Student: The target is bacterial shikimate kinase: MKRNIVLSGFMGTGKSTVGKALAQRLGWGFVDTDEQIELLSGMKISKIFSEFGEDVFRRFETLIVFNVSRLSNYVISVGGGTLINPYNREILSKNSLIITFMAQPEVIYSRVCSNRDRPLLNLGREDLILERIRDLLEKRMKYYSMSDFILDTSFKEIFELVDEIIDQIYNIVF

The starting binder is: QDIFGDITIEDMEKIIEAVGKKDPKYYKILRMLNKLSLEIEESGDEGDDIYKKEIEEFFDDLLDRFEEKYQ

This is the structural model for those sequences.
């Protein structure tokens, strides 16, 4: 029996929100690996990238993956790029059921851009941002499809998504 | 520089503090890695060997980067 549930997927697919609700329904803990990286380093991920580069961030990511894989009865939200590294996938899959969250690019765009801290200065072109989202999803789909199942979060309420996850868990286990 | 091999706990702390005087961003990361390494040594769980190796390699990589930046 898998001891944890890992939520993977692109930003804006609802991993944290649905993950917290799922954990509450199960009576489990919830942890977000990106938040853990920021908490332990004392730096925002964007600062890690700008000061040290992506490769240092990916080392942090693997380190946190090791750390959280030792938990039991947790819903673990991982960053959108975490499972691109097959090493991270191997670590997590030993004890976790892995669920990839997907959403239509337009839904991802609207969720990402609803952040009131992101002004549309010289970047207010929706079609360029949407094209970037589609490109990243296409490049990452191979890795996202290596999960135990995929959940489309477009146009569904949180309780519906939690119900779908629980139903899928029962179908896999039983 | 040998990390976690020939270096005492006190010597490691001196290295981290010296790096931190020059660059506080490296200090935060190196100090966190050192804490994790000490916690893993206390656990004794054999499954932690790969985790310990990842911590040590990351620490070494950061020291190498620091040396390159501030040579």
């Amino acid at each position: 029996m898998k001891r944890n549930i890992v939520l993977s997927g692109f930003m804006g697919t609802g991993k944290s929100t649905v993950g917290k609700a799922l954990a509450q329904r199960l009576g489990w803990g919830f942890v977000d690996t990106d938040e853990q990286i920021e908490l332990l380093s004392g730096m925002k991920i964007s600062k890690i990238f700008s000061e040290f580069g992506e490769d240092v961030f990916r080392r942090f990511e693997t380190l946190i993956v090791f750390n959280v894989s030792r938990l039991s009865n947790y819903v673990i939200s991982v960053g959108g790029g975490t499972l691109i590294n097959p090493y991270n996938r191997e670590i997590l899959s030993k004890n976790s059921l892995i669920i990839t969250f997907m959403a239509q690019p337009e839904v991802i765009y609207s969720r990402v851009c609803s952040n009131r801290d992101r002004p549309l200065l010289n970047l207010g072109r929706e079609d360029l941002i949407l094209e970037r989202i589609r490109d990243l999803l296409e490049k990452r789909m191979k890795y996202y499809s290596m999960s135990d199942f995929i959940l489309d979060t477009s146009f569904k309420e949180i309780f519906e998504l939690v119900d779908e996850i629980i139903d899928q868990i029962y179908n896999i286990v039983f | 520089q040998d990390i976690f091999g020939d270096i005492t706990i006190e010597d490691m702390e001196k290295i981290i503090e010296a790096v931190g005087k020059k660059d506080p961003k490296y200090y935060k990361i190196l100090r966190m890695l050192n804490k994790l390494s000490l916690e893993i040594e206390e656990s004794g769980d054999e499954g932690d060997d790969i985790y310990k190796k990842e911590i040590e390699e990351f620490f070494d990589d950061l020291l190498d980067r620091f040396e390159e930046k501030y040579q």

All structures and binding effects here are predictions from computer-built interfaces, not measurements.

What is the predicted consequence of the binder changes Y51F, I55Y and R65W for target engagement?

Tutor: Probably far weaker engagement. In the starting binder, Y51 lies against target L63, F66 and N67, I55 touches target L63, and R65 forms a salt bridge with target D55. The candidate cannot be placed reliably on the target. Crowding near L63 and losing the charge pair are plausible causes, but the changes are not separated. The starting design remains our reference.

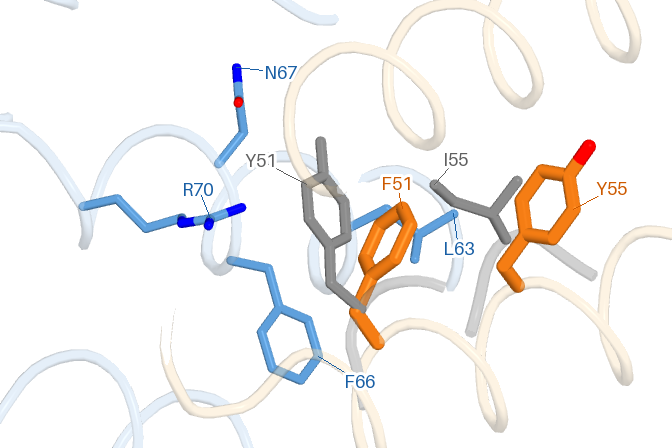
Y51F and I55Y beside target L63, F66, N67 and R70, with old side chains gray, new ones orange and target residues blue. The close-ups each come from a single predicted structure, whose polar contacts are dashed; only those that persist from model to model count as bonds in the text.

Student: Is binding lower or higher after Y51Q?

Tutor: Much higher, by prediction, and this becomes the reference. Glutamine at this helix 3 position keeps the contact with target F66 but gives up L63 and N67. Meanwhile, M32 on binder helix 2 gains target I37, S41 and I64. Removing the bulky ring may let the neighboring helix settle more closely.

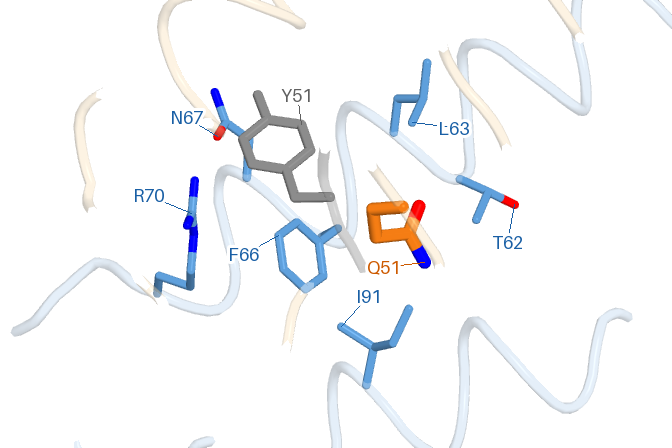
Y51Q with target L63, F66, N67 and their neighbors.

Student: After K28T, L36D and F58Q, how well does this binder bind?

Tutor: Probably far less well than before, with no dependable bound arrangement. In the reference, binder K28 touches target M43, while binder L36 and F58 both cover target F60 and L63. Aspartate and glutamine would have to shed water to meet that oily patch, a likely cost, though no single change can be blamed.

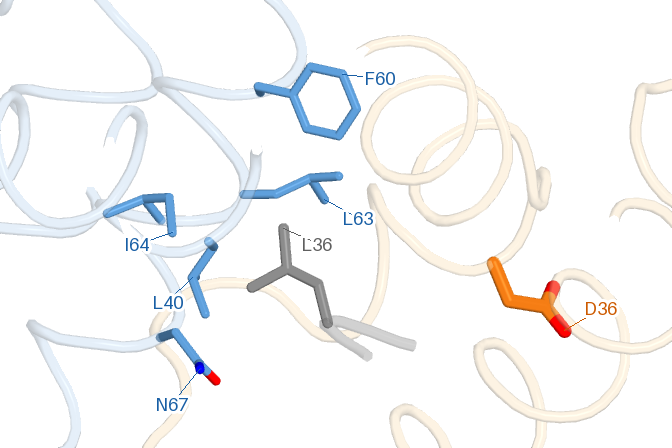
L36D, overlaid on the reference pose, near target F60, L63 and I64.

Student: What should Y26F do to target engagement?

Tutor: Probably nothing, so the reference stays. Either ring at this helix 2 position rests against target F52, which suggests that the tyrosine hydroxyl adds little.

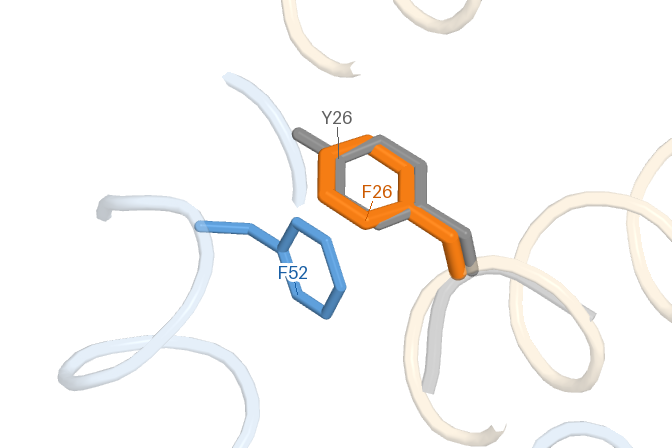
Y26F beside target F52.

Student: Is binding lower or higher after I29L, D48S and F58L?

Tutor: Higher, in the prediction, and all three changes join the reference. Binder L29 meets target M43, F52 and F60, as isoleucine does. Binder S48 gives up a salt bridge to target R70, and binder L58 keeps target R59 and F60 while leaving V56 and L63. Elsewhere, binder Q51 gains target L63, and binder L62 gains target F52. A better overall fit may outweigh the losses, but the credit belongs to the set.

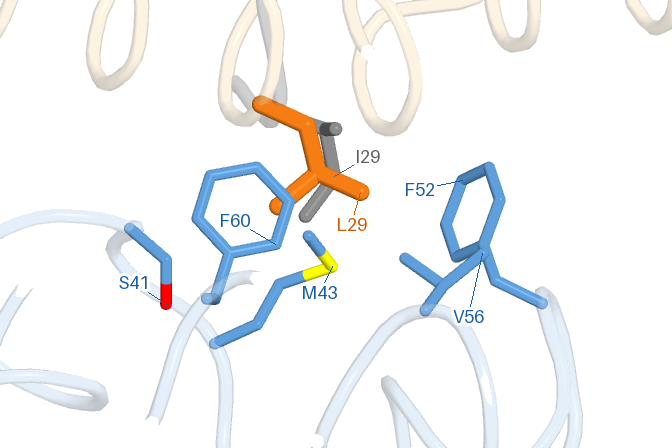
I29L among target M43, F52, V56 and F60.

Student: After K25S, Y26F and K28N, how well does it bind?

Tutor: Probably about as well as before. Binder S25 keeps target M43 and F52 and hydrogen-bonds to target E51, which the lysine leans against. Binder F26 retains target F52, and binder N28 touches target S41 as well as M43. Much the same surface stays covered, and the reference stands.

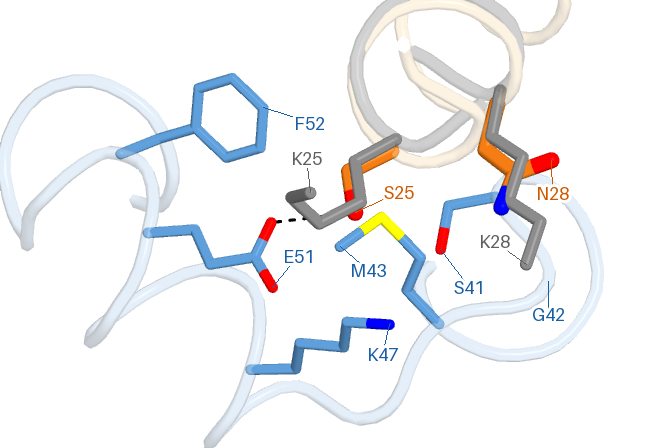
K25S and K28N near target S41, M43, E51 and F52.

Student: Predict the consequence of K28R, I50M and E57D for target engagement.

Tutor: Probably no change in engagement. Binder position 28 shifts from target M43 to S41 and G42, and binder M50 makes fuller contact with target Y87. Either acid at binder position 57 only grazes target R59. These rearrangements appear too peripheral to matter, and none is kept.

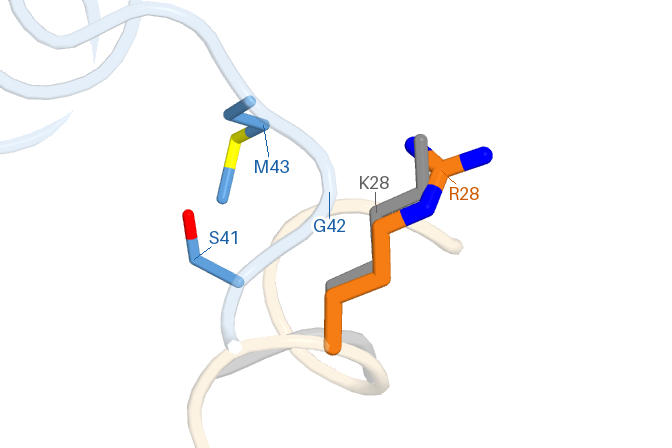
K28R beside target S41, G42 and M43.

Student: Is binding lower or higher after K28A?

Tutor: Neither; it is predicted to be essentially the same. The lysine lies against target M43, whereas alanine only brushes target L40, S41 and M43. Because alanine removes both the charge and most of the side chain, the result suggests that neither is needed here.

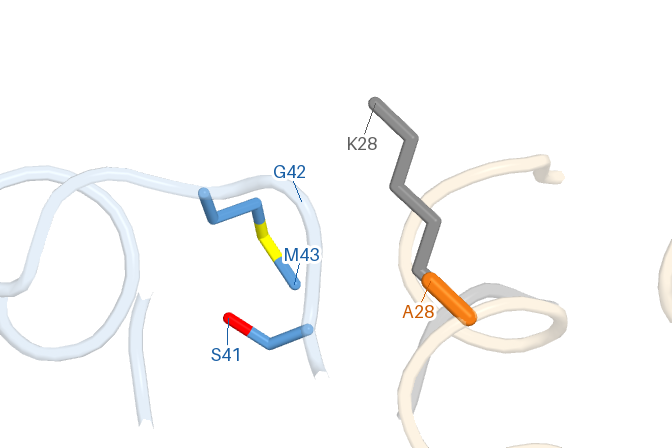
K28A beside target S41, G42 and M43.

Student: After K25S alone, how well does the binder bind?

Tutor: Probably about as well as the reference. Serine again keeps target M43 and F52 and hydrogen-bonds to target E51, while binder I40 loses its contact with target F66. A short polar side chain seems an adequate substitute for the long lysine.

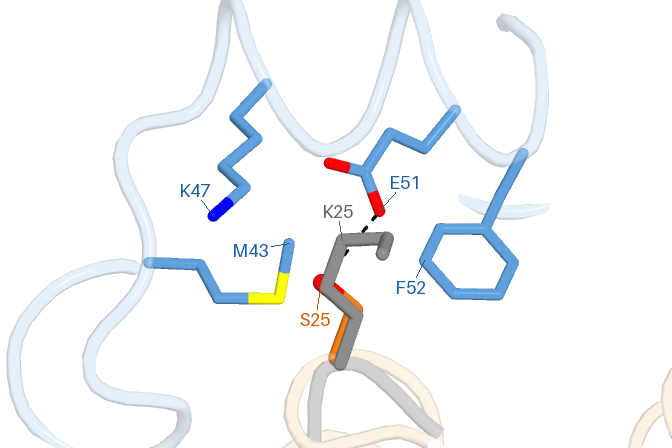
K25S near target M43, K47, E51 and F52.

Student: What consequence do L29Y, Q51E and I55V have for target engagement?

Tutor: Probably far weaker engagement, and no convincing complex emerges. In the reference, binder L29 nestles among target M43, F52 and F60, where tyrosine may be too large. Binder Q51 lies on target L63 and F66 and hydrogen-bonds to target Y87, so glutamate could bring a charge against nonpolar groups. Valine shortens binder I55, another partner of target L63. Any of these could contribute.

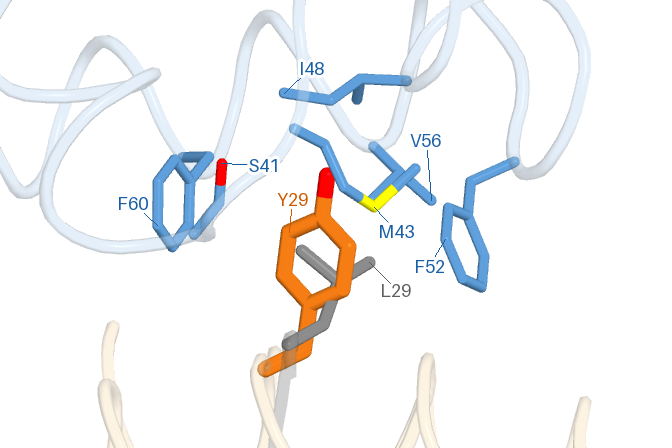
L29Y among target M43, I48, F52 and F60.

Student: Is binding lower or higher after I55T?

Tutor: Neither; the modelled binding is essentially the same. Threonine is branched like isoleucine and still touches target L63, perhaps through its methyl group. Binder M32 gains target I37, and binder Q51 gains packing against target Y87, without a clear benefit. The reference keeps isoleucine.

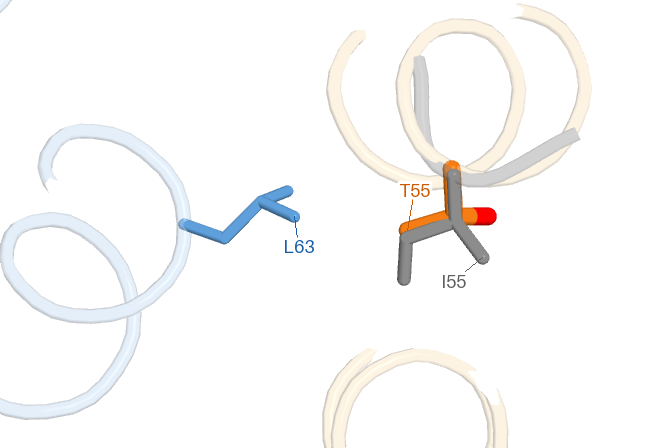
I55T beside target L63.

Student: After K25A, E57T and R65K, how well does it bind?

Tutor: Probably about as well as before. Binder A25 keeps target M43 and F52 but loses E51, and binder position 57 still scarcely reaches target R59. Binder R65 has a salt bridge to target D55 and a hydrogen bond to the backbone of target F52, while lysine makes neither. Those links seem dispensable in this candidate, although a new contact between binder L62 and target V56 may compensate, as may binder D61 no longer sitting near the like-charged target D55.

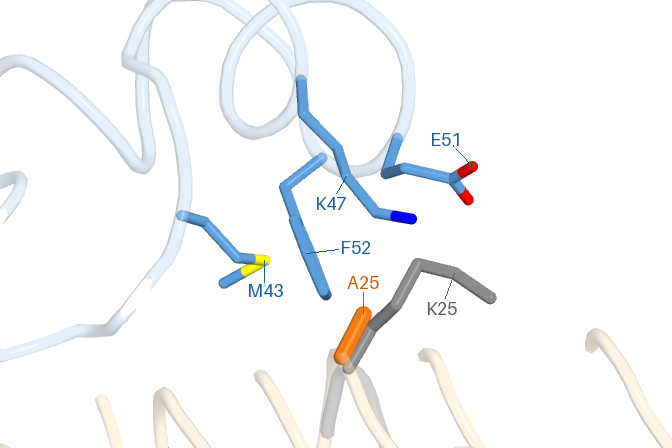
K25A near target M43, K47, E51 and F52.

Student: Predict the consequence of Y26F, now on the current reference.

Tutor: Probably no change in engagement. Phenylalanine again preserves the contact with target F52. In both backgrounds, the ring seems sufficient without its hydroxyl.

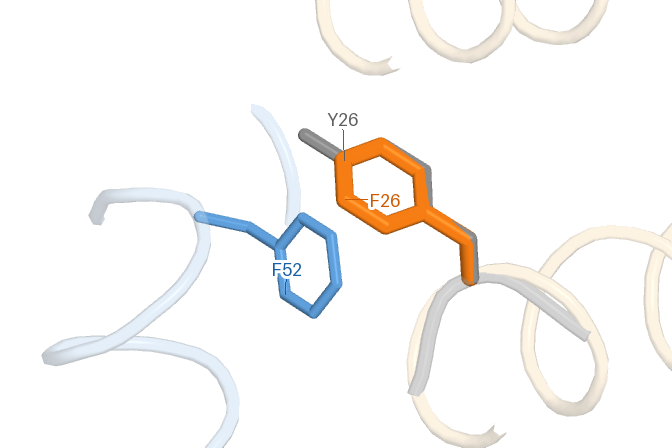
Y26F next to target F52.

Student: Is binding lower or higher after L36Y, E57V and R65Q?

Tutor: Much lower, according to the prediction. Binder L36 sits on target L63 and I64; tyrosine keeps L63, trades I64 for L40 and hydrogen-bonds to target N67. Binder V57 leans on target R59, and binder Q65 keeps the hydrogen bond to target F52 but loses the salt bridge to target D55. Although other contacts appear, binder M32 loses target S41 and I64, and binder K28 loses target M43. The larger ring may wedge helix 2 away, but that is an inference from a combined change.

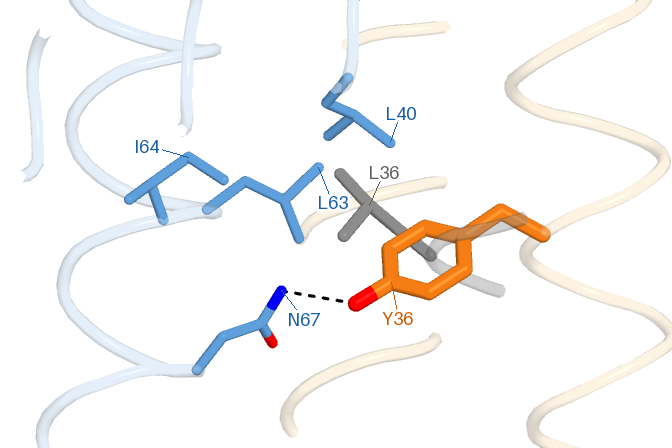
L36Y among target L40, L63, I64 and N67.

Student: After K35I, how well does this binder bind?

Tutor: Probably about as well as before. This helix 2 lysine rests against target L40, while isoleucine finds no lasting partner. The contact appears expendable, and a more hydrophobic side chain offers little if it does not reach the target.

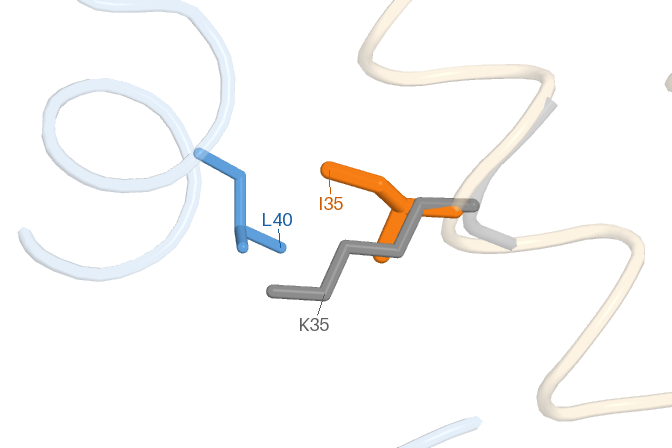
K35I near target L40.

Student: What should L33F, L36E and E57A do to target engagement?

Tutor: Probably weaken it greatly, and the candidate has no trustworthy docked position. In the reference, binder L33 touches target F60, binder L36 covers target L63 and I64, and binder E57 hardly meets target R59. As with aspartate earlier, an acid at position 36 would face hydrophobic side chains. Phenylalanine at 33 might also crowd the patch, so the cause remains uncertain.

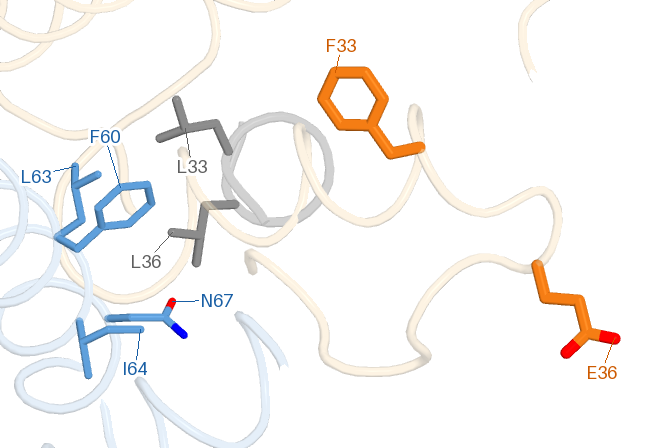
L36E and L33F near target F60, L63, I64 and N67.

Student: Is binding lower or higher after K28E, D45E and E57W?

Tutor: Lower, as computed. Binder position 28 moves from target M43 to S41, and binder W57 only skims target R59. In the binder's loop, E45 still touches target R70 but lacks the salt bridge that aspartate makes. Binder D61 also loses its salt bridge to target R59. Those losses may explain the decline: keeping a charge does not guarantee keeping the geometry of its pairing.

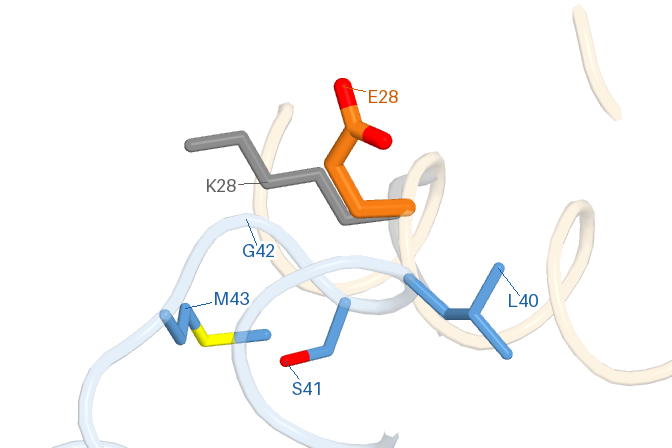
K28E near target L40, S41, G42 and M43.

Student: Which design comes out best overall?

Tutor: The one carrying Y51Q, I29L, D48S and F58L. It is predicted to bind far better than the start, with a confidently modelled interface. Its sequence is: QDIFGDITIEDMEKIIEAVGKKDPKYYKLLRMLNKLSLEIEESGDEGSDIQKKEIEELFDDLLDRFEEKYQ

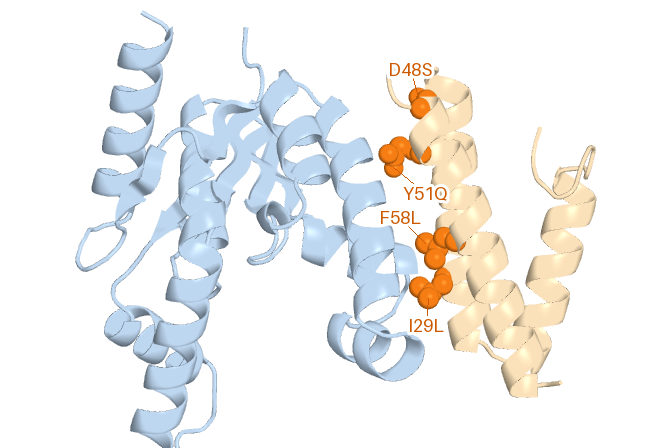
The whole final complex, with the target pale blue, the binder pale orange, and the side chains from I29L, D48S, Y51Q and F58L as orange spheres.

Student: What does this target want from a binder?

Tutor: The predictions favor medium-sized hydrophobic side chains over target M43, F52, F60, L63 and I64. The binder supplies L29, M32, L33 and L36 from helix 2, and I55, L58 and L62 from helix 3, with threonine tolerated at 55. The clearest single preference is at binder position 51, where glutamine is favored over tyrosine beside target F66.

Around that core, the favored design pairs binder D45 with target R70, binder E46 with target K94, and binder E54 and D61 with target R59, though no candidate isolates their value. Binder positions 25, 28 and 35 tolerate substitution without gain, and 26 accepts either tyrosine or phenylalanine.

The predictions argue against acids at binder positions 36 and 51, and against larger aromatic rings at 29, 33, 36 and 55. Each of those warnings comes from combined changes, but together they favor a compact, uncharged core with the charged partners around its edge.